The binder covers a mostly helical surface of acyl carrier protein, where leucine and valine side chains lie among acidic and small polar residues. It is an antibody Fv, and residues are numbered sequentially along each chain shown. All structures and binding outcomes here are predictions from a modelled interface, not measurements.

Target sequence: MSRTFTLDDLKRILLEGSGAPDGADLDGDILDTEFTDIGYDSLALLETTSRVEREYGIELDESLVGDASTPRALLDAVSAHLQAQPA

Starting design: VH: QVQLQESGPGLVKPSQTLSLTCSFSGFSLSTTGLVVGWIRQPSGKGLEWLAHIYSGGATYYNPSLKSRLTISKDTSKNQVSLKITSVTAADTAVYFCARGFGMFIVIDSWGQGTLVTVSS VL: DIQMTQSTSSLSASVGDRVTITCRASQSVHSFLNWYQQKPGKAVKLLIYWASNLQSGVPSRFSGSGSGTDYTLTISSLQQEDFATYFCQQVVHQRLTFGQGTKLEIK

Predicted structure:
């Protein structure tokens, strides 16, 4: 189990859970693009964070998930959570 | 300090287009994750969401009304506008502008509402 | 779409009562459920967000609980100013739905 969470990990999990939105370029510069502009909605984000919890064996609270509007925000929040938790 | 003010025509005749403007202060609709939208309430009835627009420009519409709705923003003027085409008496309601945030929208500021009556 | 049901449309209570208002979703909203207070002639006010978080400036007598499909708003000791209509709200697929409201009236 990896203790790091990267943009490549996020892309993989988005594709596994929700697929690629029509017209989306996940290989482009999406880091600071709002999830809604990429084409993902709240259900897709919920599915993504659930998969992150299972894969990394962590629990993310609602405020962490609710505040993540961009891939960067989600990556930073999950990474900070992983560093704060005992292994 | 966040304030939203609705502006509308008061009275609209059936079959016309209803145009509403929300002017807001205390924030800019350029901050990532912010959203401004419209909710209405017919007299004695519940709240019905109409549409919202995110700071990034993504728009979402109530599917039951989608063909009649257009939401737009003018970030430089701190305004969000809604048009509803082909109005009928069923569109008579108090119209609220509201600010929210996030993917799981929390509406943390509401305007006071403006009454629009559709009558011949 | 997810339907939100507030089974009680009107509720009578006295000052000092403990009041519970319920909201049920037709499918799980994963605790992303908000509660609002509406009084005639006043702007709608956020009370509770994401099931249980008390909004800043809201009195501590208000609390929220629940998960999955079933959520409650509780007023631990009703005050004169709490007579109002209360709505729950959710968002899934960026589409908002509200409960029909529960009007809390003086007994």
């Amino acid at each position: 189990m990896s203790r790091t969470f990267t943009l490549d990990d996020l892309k993989r999990i988005l594709l596994e859970g929700s697929g690629a939105p029509d017209g989306a370029d996940l290989d482009g510069d999406i880091l600071d693009t709002e999830f809604t502009d990429i084409g993902y909605d709240s259900l897709a984000l919920l599915e993504t964070t659930s998969r992150v919890e299972r894969e990394y064996g962590i629990e993310l609270d609602e405020s962490l998930v609710g505040d993540a509007s961009t891939p960067r925000a989600l990556l930073d929040a999950v990474s900070a959570h992983l560093q704060a938790q005992p292994a | 300090q966040v304030q939203l003010q609705e502006s509308g025509p008061g009275l609209v005749k059936p079959s016309q287009t209803l145009s509403l403007t929300c002017s807001f202060s205390g924030f800019s609709l350029s901050t990532t994750g912010l959203v401004v939208g419209w909710i209405r309430q017919p007299s004695g009835k519940g709240l019905e969401w109409l549409a919202h627009i995110y700071s990034g420009g993504a728009t979402y519409y109530n599917p039951s009304l989608k063909s009649r709705l257009t939401i737009s923003k003018d970030t430089s003027k701190n305004q969000v506008s809604l048009k509803i085409t082909s109005v009928t008496a069923a569109d008579t309601a108090v119209y609220f502008c509201a600010r929210g945030f996030g993917m799981f929208i929390v509406i943390d500021s509401w305007g006071q509402g403006t009454l629009v009556t559709v009558s011949s | 779409d997810i339907q939100m049901t507030q089974s009680t449309s009107s509720l009578s209570a006295s000052v000092g009562d403990r009041v519970t208002i319920t909201c049920r979703a037709s499918q799980s909203v994963h605790s992303f459920l908000n509660w609002y207070q509406q009084k005639p002639g006043k702007a709608v006010k956020l009370l509770i967000y994401w099931a249980s978080n008390l909004q800043s400036g809201v009195p501590s007598r208000f609390s929220g609980s629940g998960s999955g499909t079933d959520y409650t708003l509780t007023i631990s000791s009703l005050q004169q100013e709490d007579f109002a209509t209360y709505f729950c709200q959710q968002v899934v697929h960026q589409r908002l739905t509200f409960g029909q409201g529960t009007k809390l009236e003086i007994k």

In the starting model, heavy-chain CDR-H1 and CDR-H2 meet target Glu34 and Thr36, while CDR-H3 reaches over target Leu45. Light-chain CDR-L1 and CDR-L2 cover target Leu46 and the helix from Glu62 to Gly66, and CDR-L3 sits against target Asp41, Ser42 and Leu43. Each variant is built on and compared with the reference, the best design so far.

## Heavy-chain Ala58Gly + Tyr60Ser

The computed result for Ala58Gly + Tyr60Ser is weaker binding. In the reference, both CDR-H2 residues rest against target Thr36. The variant cannot be placed reliably on the target, so its contacts are unknown. Removing a methyl group and an aromatic ring plausibly uncovers the threonine, but the two effects cannot be separated.

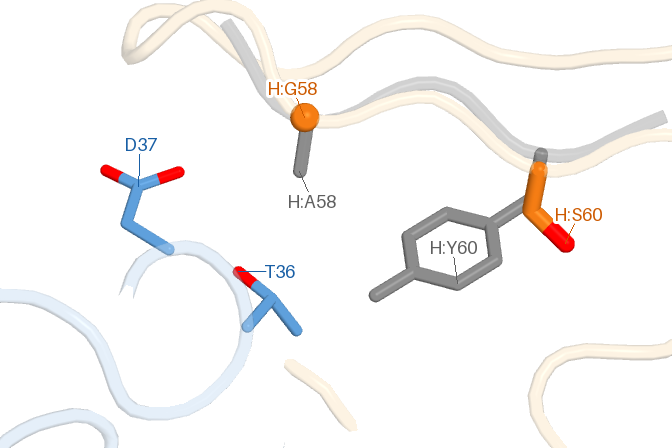
Heavy-chain Ala58Gly + Tyr60Ser near target Thr36 and Asp37, with old side chains gray, new ones orange and target residues blue. Each close-up shows one of several predicted models, with close polar atoms joined by dashes; the text follows the consensus of the predictions, so the two can differ.

## Light-chain His93Ser

The predicted effect of His93Ser is stronger binding. The CDR-L3 histidine lies against target Asp41 and Leu43, hydrogen bonding to Asp41 and, through its backbone, to Ser42. Serine keeps only the Leu43 contact, while neighboring light-chain Val92 gains a backbone hydrogen bond to target Ser42. A smaller side chain may let the loop settle more comfortably. This variant becomes the reference.

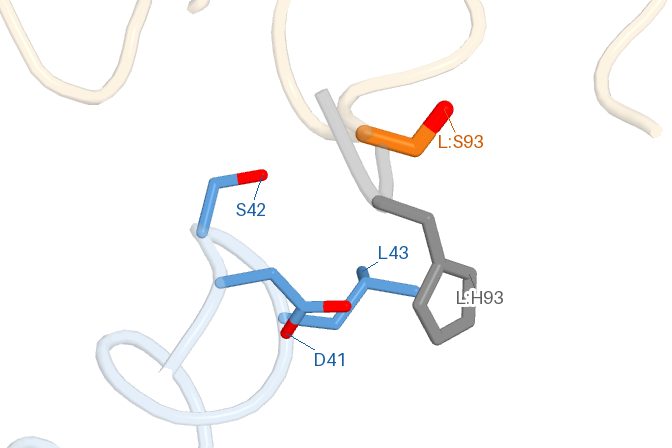
Light-chain His93Ser with target Asp41, Ser42 and Leu43.

## Heavy-chain Gly56Met + Tyr60Ile

In the model, Gly56Met + Tyr60Ile seems to hurt binding. Methionine, like the glycine it replaces in CDR-H2, only grazes target Glu34 and Asp37. Isoleucine loses the tyrosine's contact with target Thr36 and finds no lasting substitute. That loss is a plausible cause, although neither mutation is tested alone.

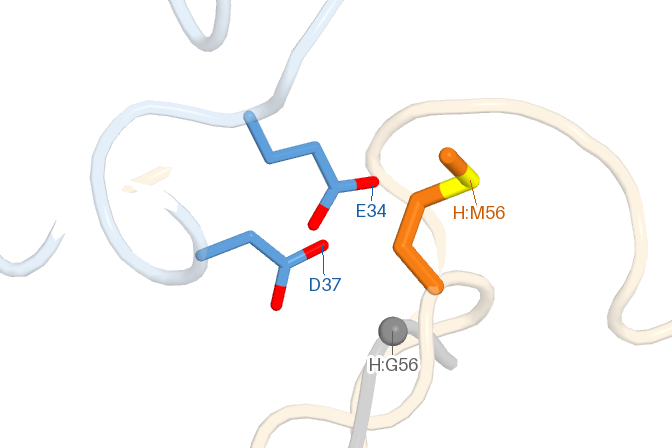
Heavy-chain Gly56Met with target Glu34 and Asp37.

## Heavy-chain Thr32Arg + light-chain Ser93Glu

If Thr32Arg + Ser93Glu is made, the antibody is predicted to bind worse. In CDR-H1, threonine's packing against target Glu34 gives way to glancing arginine contacts. In CDR-L3, glutamate keeps the contact with target Leu43 and bonds through its backbone to Ser42, but presses its negative charge against Asp41.

Backbone hydrogen bonds from heavy-chain Gly33 to target Glu34 and from light-chain Val92 to target Ser42 disappear, while light-chain Ser31 trades packing for a hydrogen bond with target Glu62. Charge repulsion and the lost bonds could both contribute.

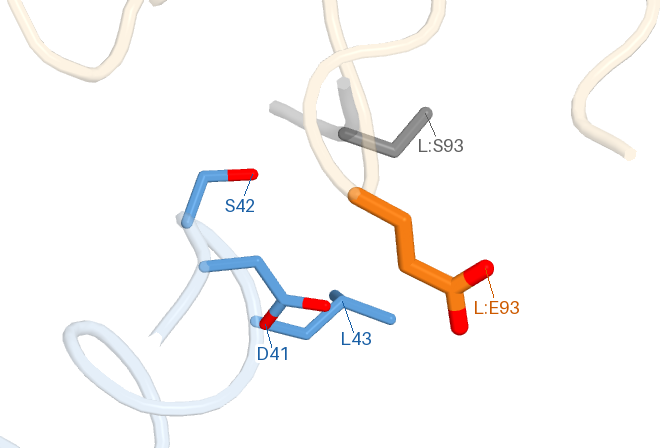
Light-chain Ser93Glu with target Asp41, Ser42 and Leu43.

## Light-chain His30Tyr

His30Tyr against the reference is a tie in predicted binding. Both rings lie on target Leu46, which suggests that either supplies the flat surface this CDR-L1 contact uses. Histidine stays.

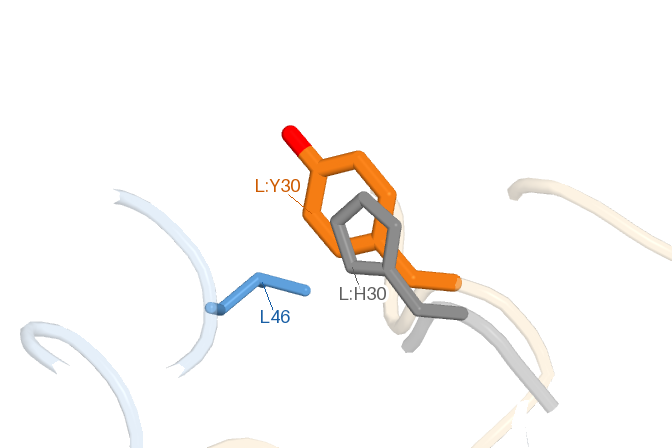
Light-chain His30Tyr with target Leu46.

## Heavy-chain Met103Leu

Computed binding for Met103Leu is essentially unaltered. The CDR-H3 methionine nestles among target Phe35, Thr36, Asp41 and Leu45. Leucine preserves these contacts and adds Ser42, so a nonpolar side chain of similar size appears to serve equally well. The reference keeps methionine.

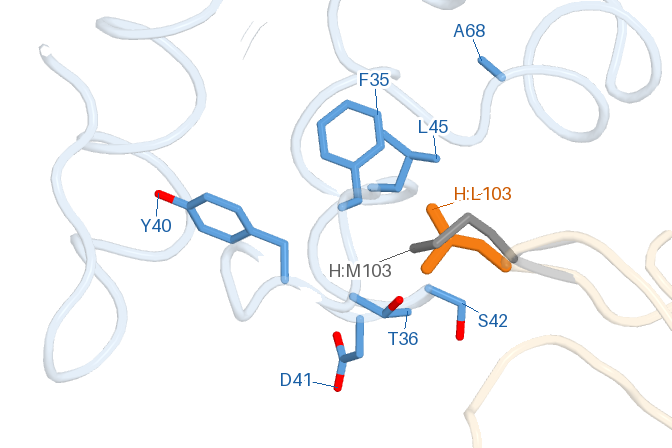
Heavy-chain Met103Leu with target residues including Phe35, Thr36, Asp41, Ser42 and Leu45.

## Light-chain Phe32Asn

The expected effect of Phe32Asn is that binding weakens. The CDR-L1 phenylalanine spans target Leu46, Glu62, Val65 and Gly66, whereas asparagine just brushes Leu46. Light-chain Ser31 also loses its packing against target Glu62, and light-chain Val92 its bond to target Ser42. A short polar amide probably cannot replace a ring over this largely nonpolar patch.

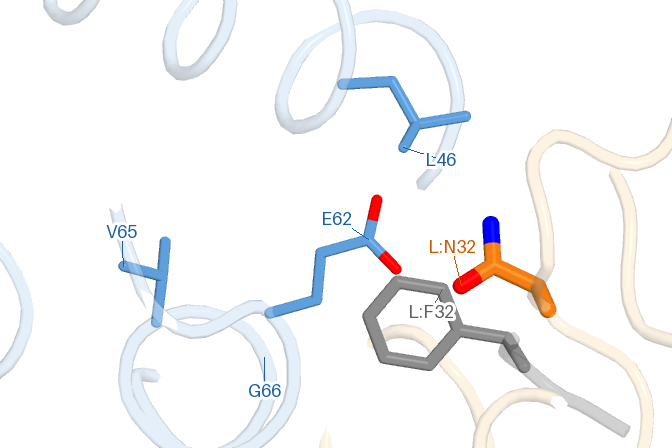
Light-chain Phe32Asn with target Leu46, Glu62, Val65 and Gly66.

## Light-chain Ser93Gly

As modelled, Ser93Gly seems binding-neutral. Glycine gives up serine's contact with target Leu43 and only skims Ser42. This suggests that serine's advantage over histidine comes from its small size more than from its hydroxyl. Serine is retained.

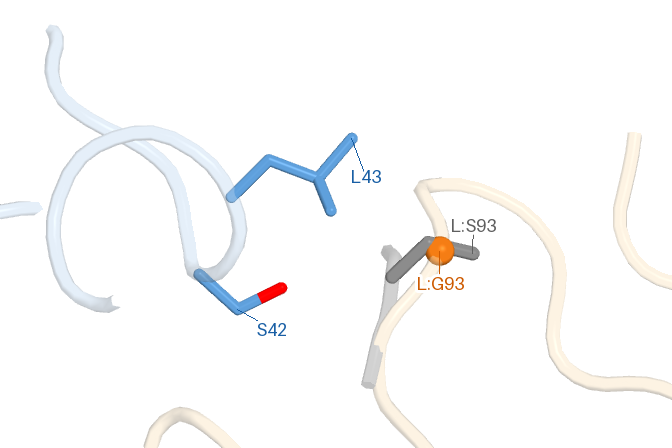
Light-chain Ser93Gly with target Ser42 and Leu43.

## Heavy-chain Thr32Val + Gly56Tyr

With Thr32Val + Gly56Tyr, the antibody is expected to bind far worse. In the reference, the threonine rests on target Glu34 and the glycine lightly touches Glu34 and Asp37. No dependable binding geometry emerges for the variant. Valine removes a hydroxyl beside an acidic residue, and tyrosine may crowd or reshape CDR-H2, but both explanations are conjecture.

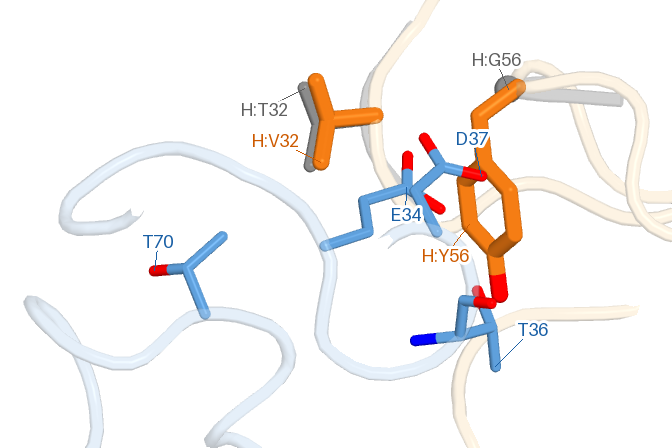
Heavy-chain Thr32Val + Gly56Tyr laid onto the reference pose, with target Glu34, Thr36, Asp37 and Thr70.

## Light-chain Ser93Arg

Comparing Ser93Arg with the reference gives a large predicted advantage to the reference. Serine contacts target Leu43, while the arginine variant's placement is too uncertain to assign contacts. A positive charge might seem suited to nearby target Asp41, but the series at this position suggests that limited room matters more.

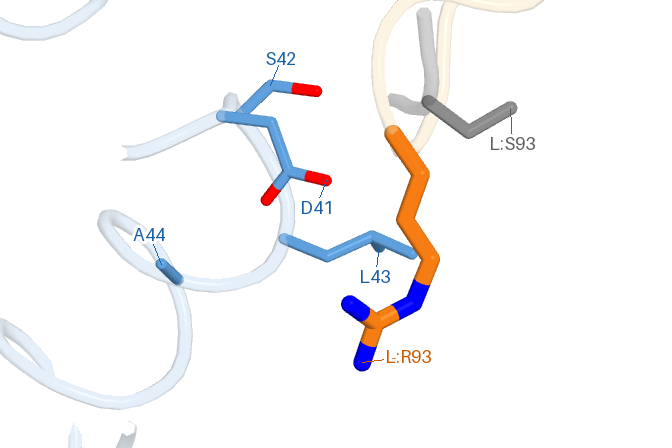
Light-chain Ser93Arg laid onto the reference pose, with target Asp41, Ser42, Leu43 and Ala44.

## Light-chain Gln94Glu

For Gln94Glu, computed binding is weaker. In the current reference this CDR-L3 glutamine makes only marginal contact with target Thr36, Asp41 and Ser42, and glutamate does the same. The contacts therefore do not explain the result, though an added negative charge near Asp41 may be unfavorable.

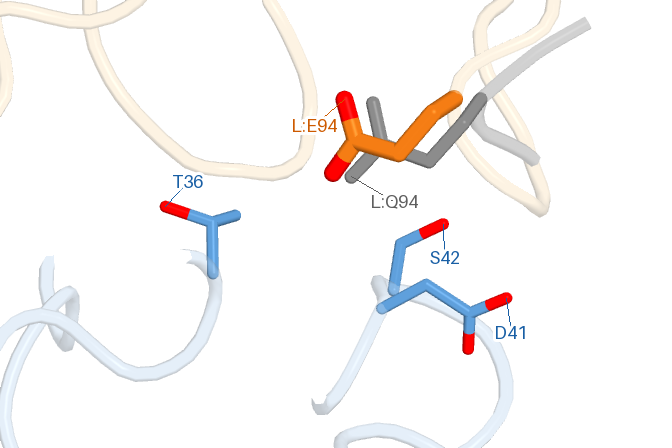
Light-chain Gln94Glu with target Thr36, Asp41 and Ser42.

## Light-chain Val91Ala

Val91Ala is predicted to make binding stronger. Neither side chain has a persistent contact with the target. Further along CDR-L3, light-chain Gln94 gains a backbone hydrogen bond to target Ser42, and light-chain Ser93 loses its packing against target Leu43. The benefit is presumably indirect, through a shift in the loop. This variant becomes the reference, carrying both His93Ser and Val91Ala.

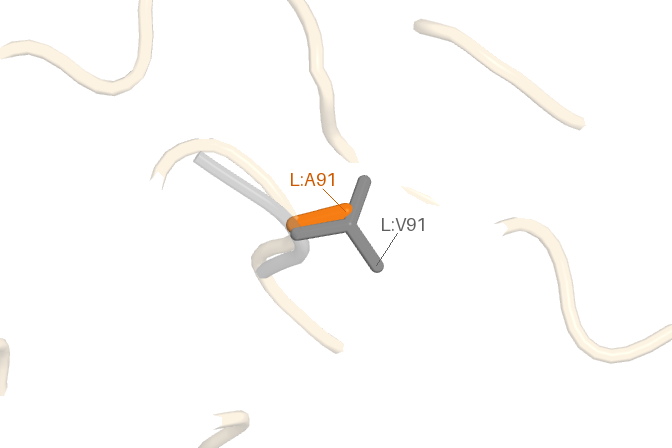
Light-chain Val91Ala, with no target residue close enough to be drawn.

## Heavy-chain Met103Asn

Met103Asn appears to harm modelled binding. Methionine now contacts target Ser69 as well as Phe35, Thr36, Asp41 and Leu45, whereas asparagine meets only Ser42 and Leu45. Heavy-chain Ala58 also leaves target Thr36, although light-chain Ser31 gains a hydrogen bond to target Glu62. Together with the tolerated leucine, this points to a need for nonpolar bulk at this CDR-H3 position.

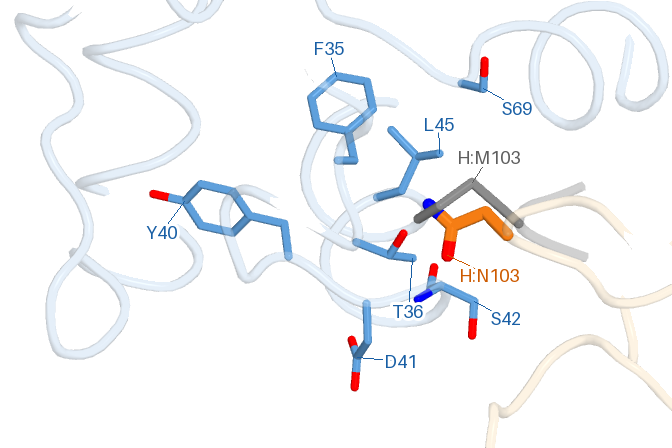
Heavy-chain Met103Asn with target residues including Phe35, Thr36, Asp41, Ser42, Leu45 and Ser69.

## Light-chain Trp50Ser

If Trp50Ser is introduced, the antibody is expected to bind worse. The CDR-L2 tryptophan lies across target Ser63, Gly66 and Asp67, while serine holds no stable contact. Because glycine leaves the helix backbone exposed, a broad ring can probably cover surface there that serine cannot reach.

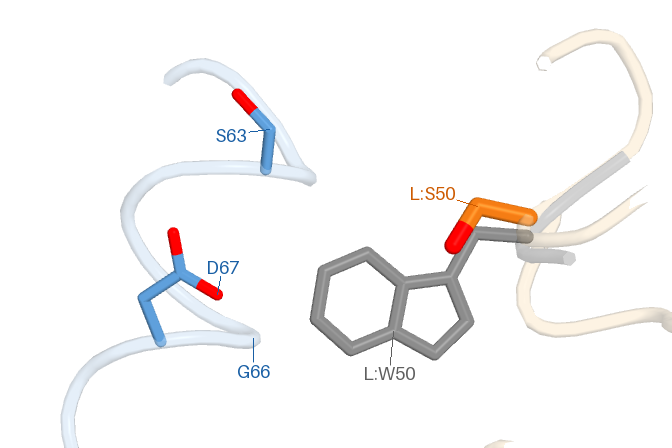
Light-chain Trp50Ser with target Ser63, Gly66 and Asp67.

## Light-chain Ser93Ile + Gln94Ser

Between Ser93Ile + Gln94Ser and the reference, predicted binding favors the reference by a wide margin. Isoleucine packs against target Leu43, which the serine it replaces only grazes. At light-chain position 94, however, the packing and backbone hydrogen bond to target Ser42 fade to a faint contact, and heavy-chain Met103 loses target Ser69. Added bulk, loss of the glutamine or both may unseat CDR-L3.

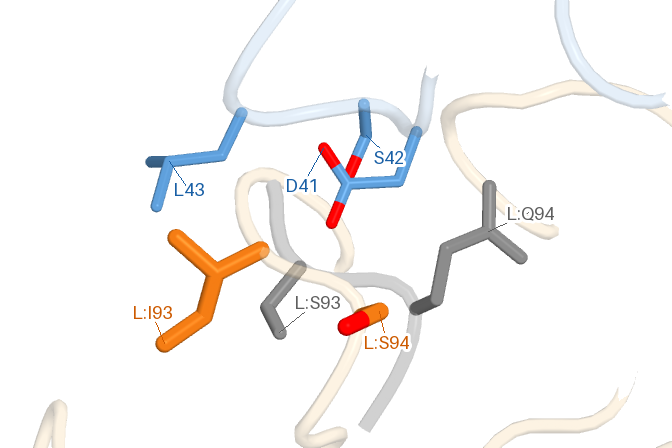
Light-chain Ser93Ile + Gln94Ser with target Asp41, Ser42 and Leu43.

## Heavy-chain Thr32Lys + Phe101Arg

The computed result for Thr32Lys + Phe101Arg is tighter binding. Lysine in CDR-H1 keeps threonine's contact with target Glu34 and adds a hydrogen bond to the backbone of target Asp32. In CDR-H3, neither phenylalanine nor arginine touches the target consistently.

The new bond may help, as may added positive charge near an acidic surface, but neither mutation can be credited alone. Charge at heavy-chain position 32 is no guarantee, since arginine there makes little contact in the variant that pairs it with light-chain Ser93Glu. Thr32Lys and Phe101Arg are both carried forward.

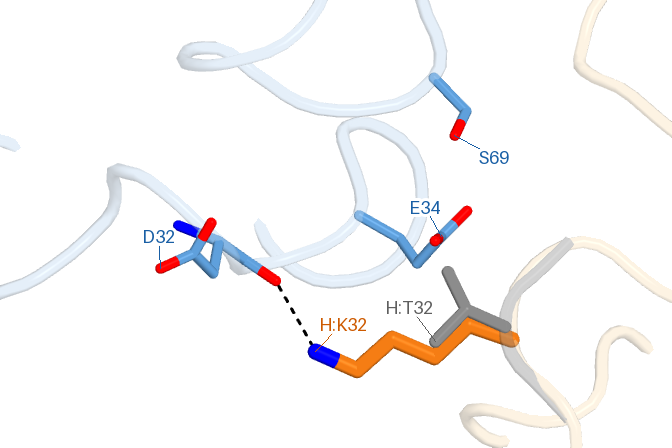
Heavy-chain Thr32Lys with target Asp32, Glu34 and Ser69.

## The resulting design and what the predictions favor

The best design of the series combines heavy-chain Thr32Lys + Phe101Arg with light-chain Val91Ala + His93Ser. It is predicted to bind far better than the starting design, and its interface is modelled with confidence.

Final design: VH: QVQLQESGPGLVKPSQTLSLTCSFSGFSLSTKGLVVGWIRQPSGKGLEWLAHIYSGGATYYNPSLKSRLTISKDTSKNQVSLKITSVTAADTAVYFCARGRGMFIVIDSWGQGTLVTVSS VL: DIQMTQSTSSLSASVGDRVTITCRASQSVHSFLNWYQQKPGKAVKLLIYWASNLQSGVPSRFSGSGSGTDYTLTISSLQQEDFATYFCQQAVSQRLTFGQGTKLEIK

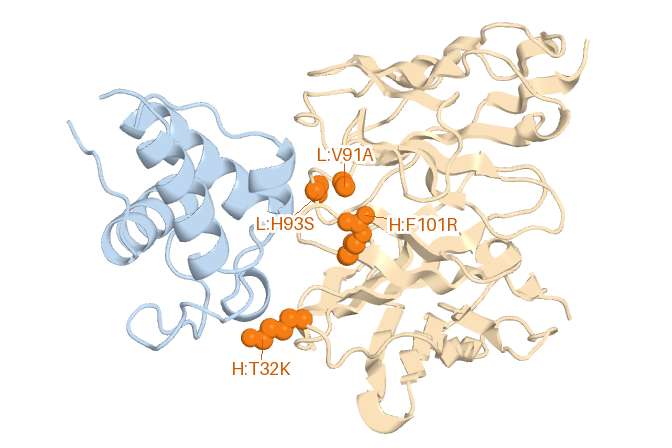
The final complex, with the target pale blue, the binder pale orange and side chains that differ from the start as orange spheres.

The predictions favor nonpolar and aromatic cover over the target's helices. Heavy-chain position 103 suits methionine or leucine against target Phe35, Thr36 and Leu45. Light-chain Phe32 and Trp50 supply broad rings around target Gly66, and light-chain position 30 accepts histidine or tyrosine on target Leu46. Heavy-chain Phe104 bridges target Leu45, Leu46 and Val65, though it is never varied. Heavy-chain Ala58 and Tyr60 appear worth keeping, on the evidence of paired mutations only.

Around this core, the predictions favor small residues in CDR-L3, with alanine at light-chain position 91 and serine or glycine at 93. In the final model, the backbones of light-chain Val92 and Gln94 hydrogen bond to target Ser42. Heavy-chain Lys32 and Arg101 are favored as a pair, with the lysine reaching the target's acidic loop. The changes to avoid are short polar replacements in the nonpolar core, bulk at light-chain position 93 even when positively charged, and negative charge near target Asp41.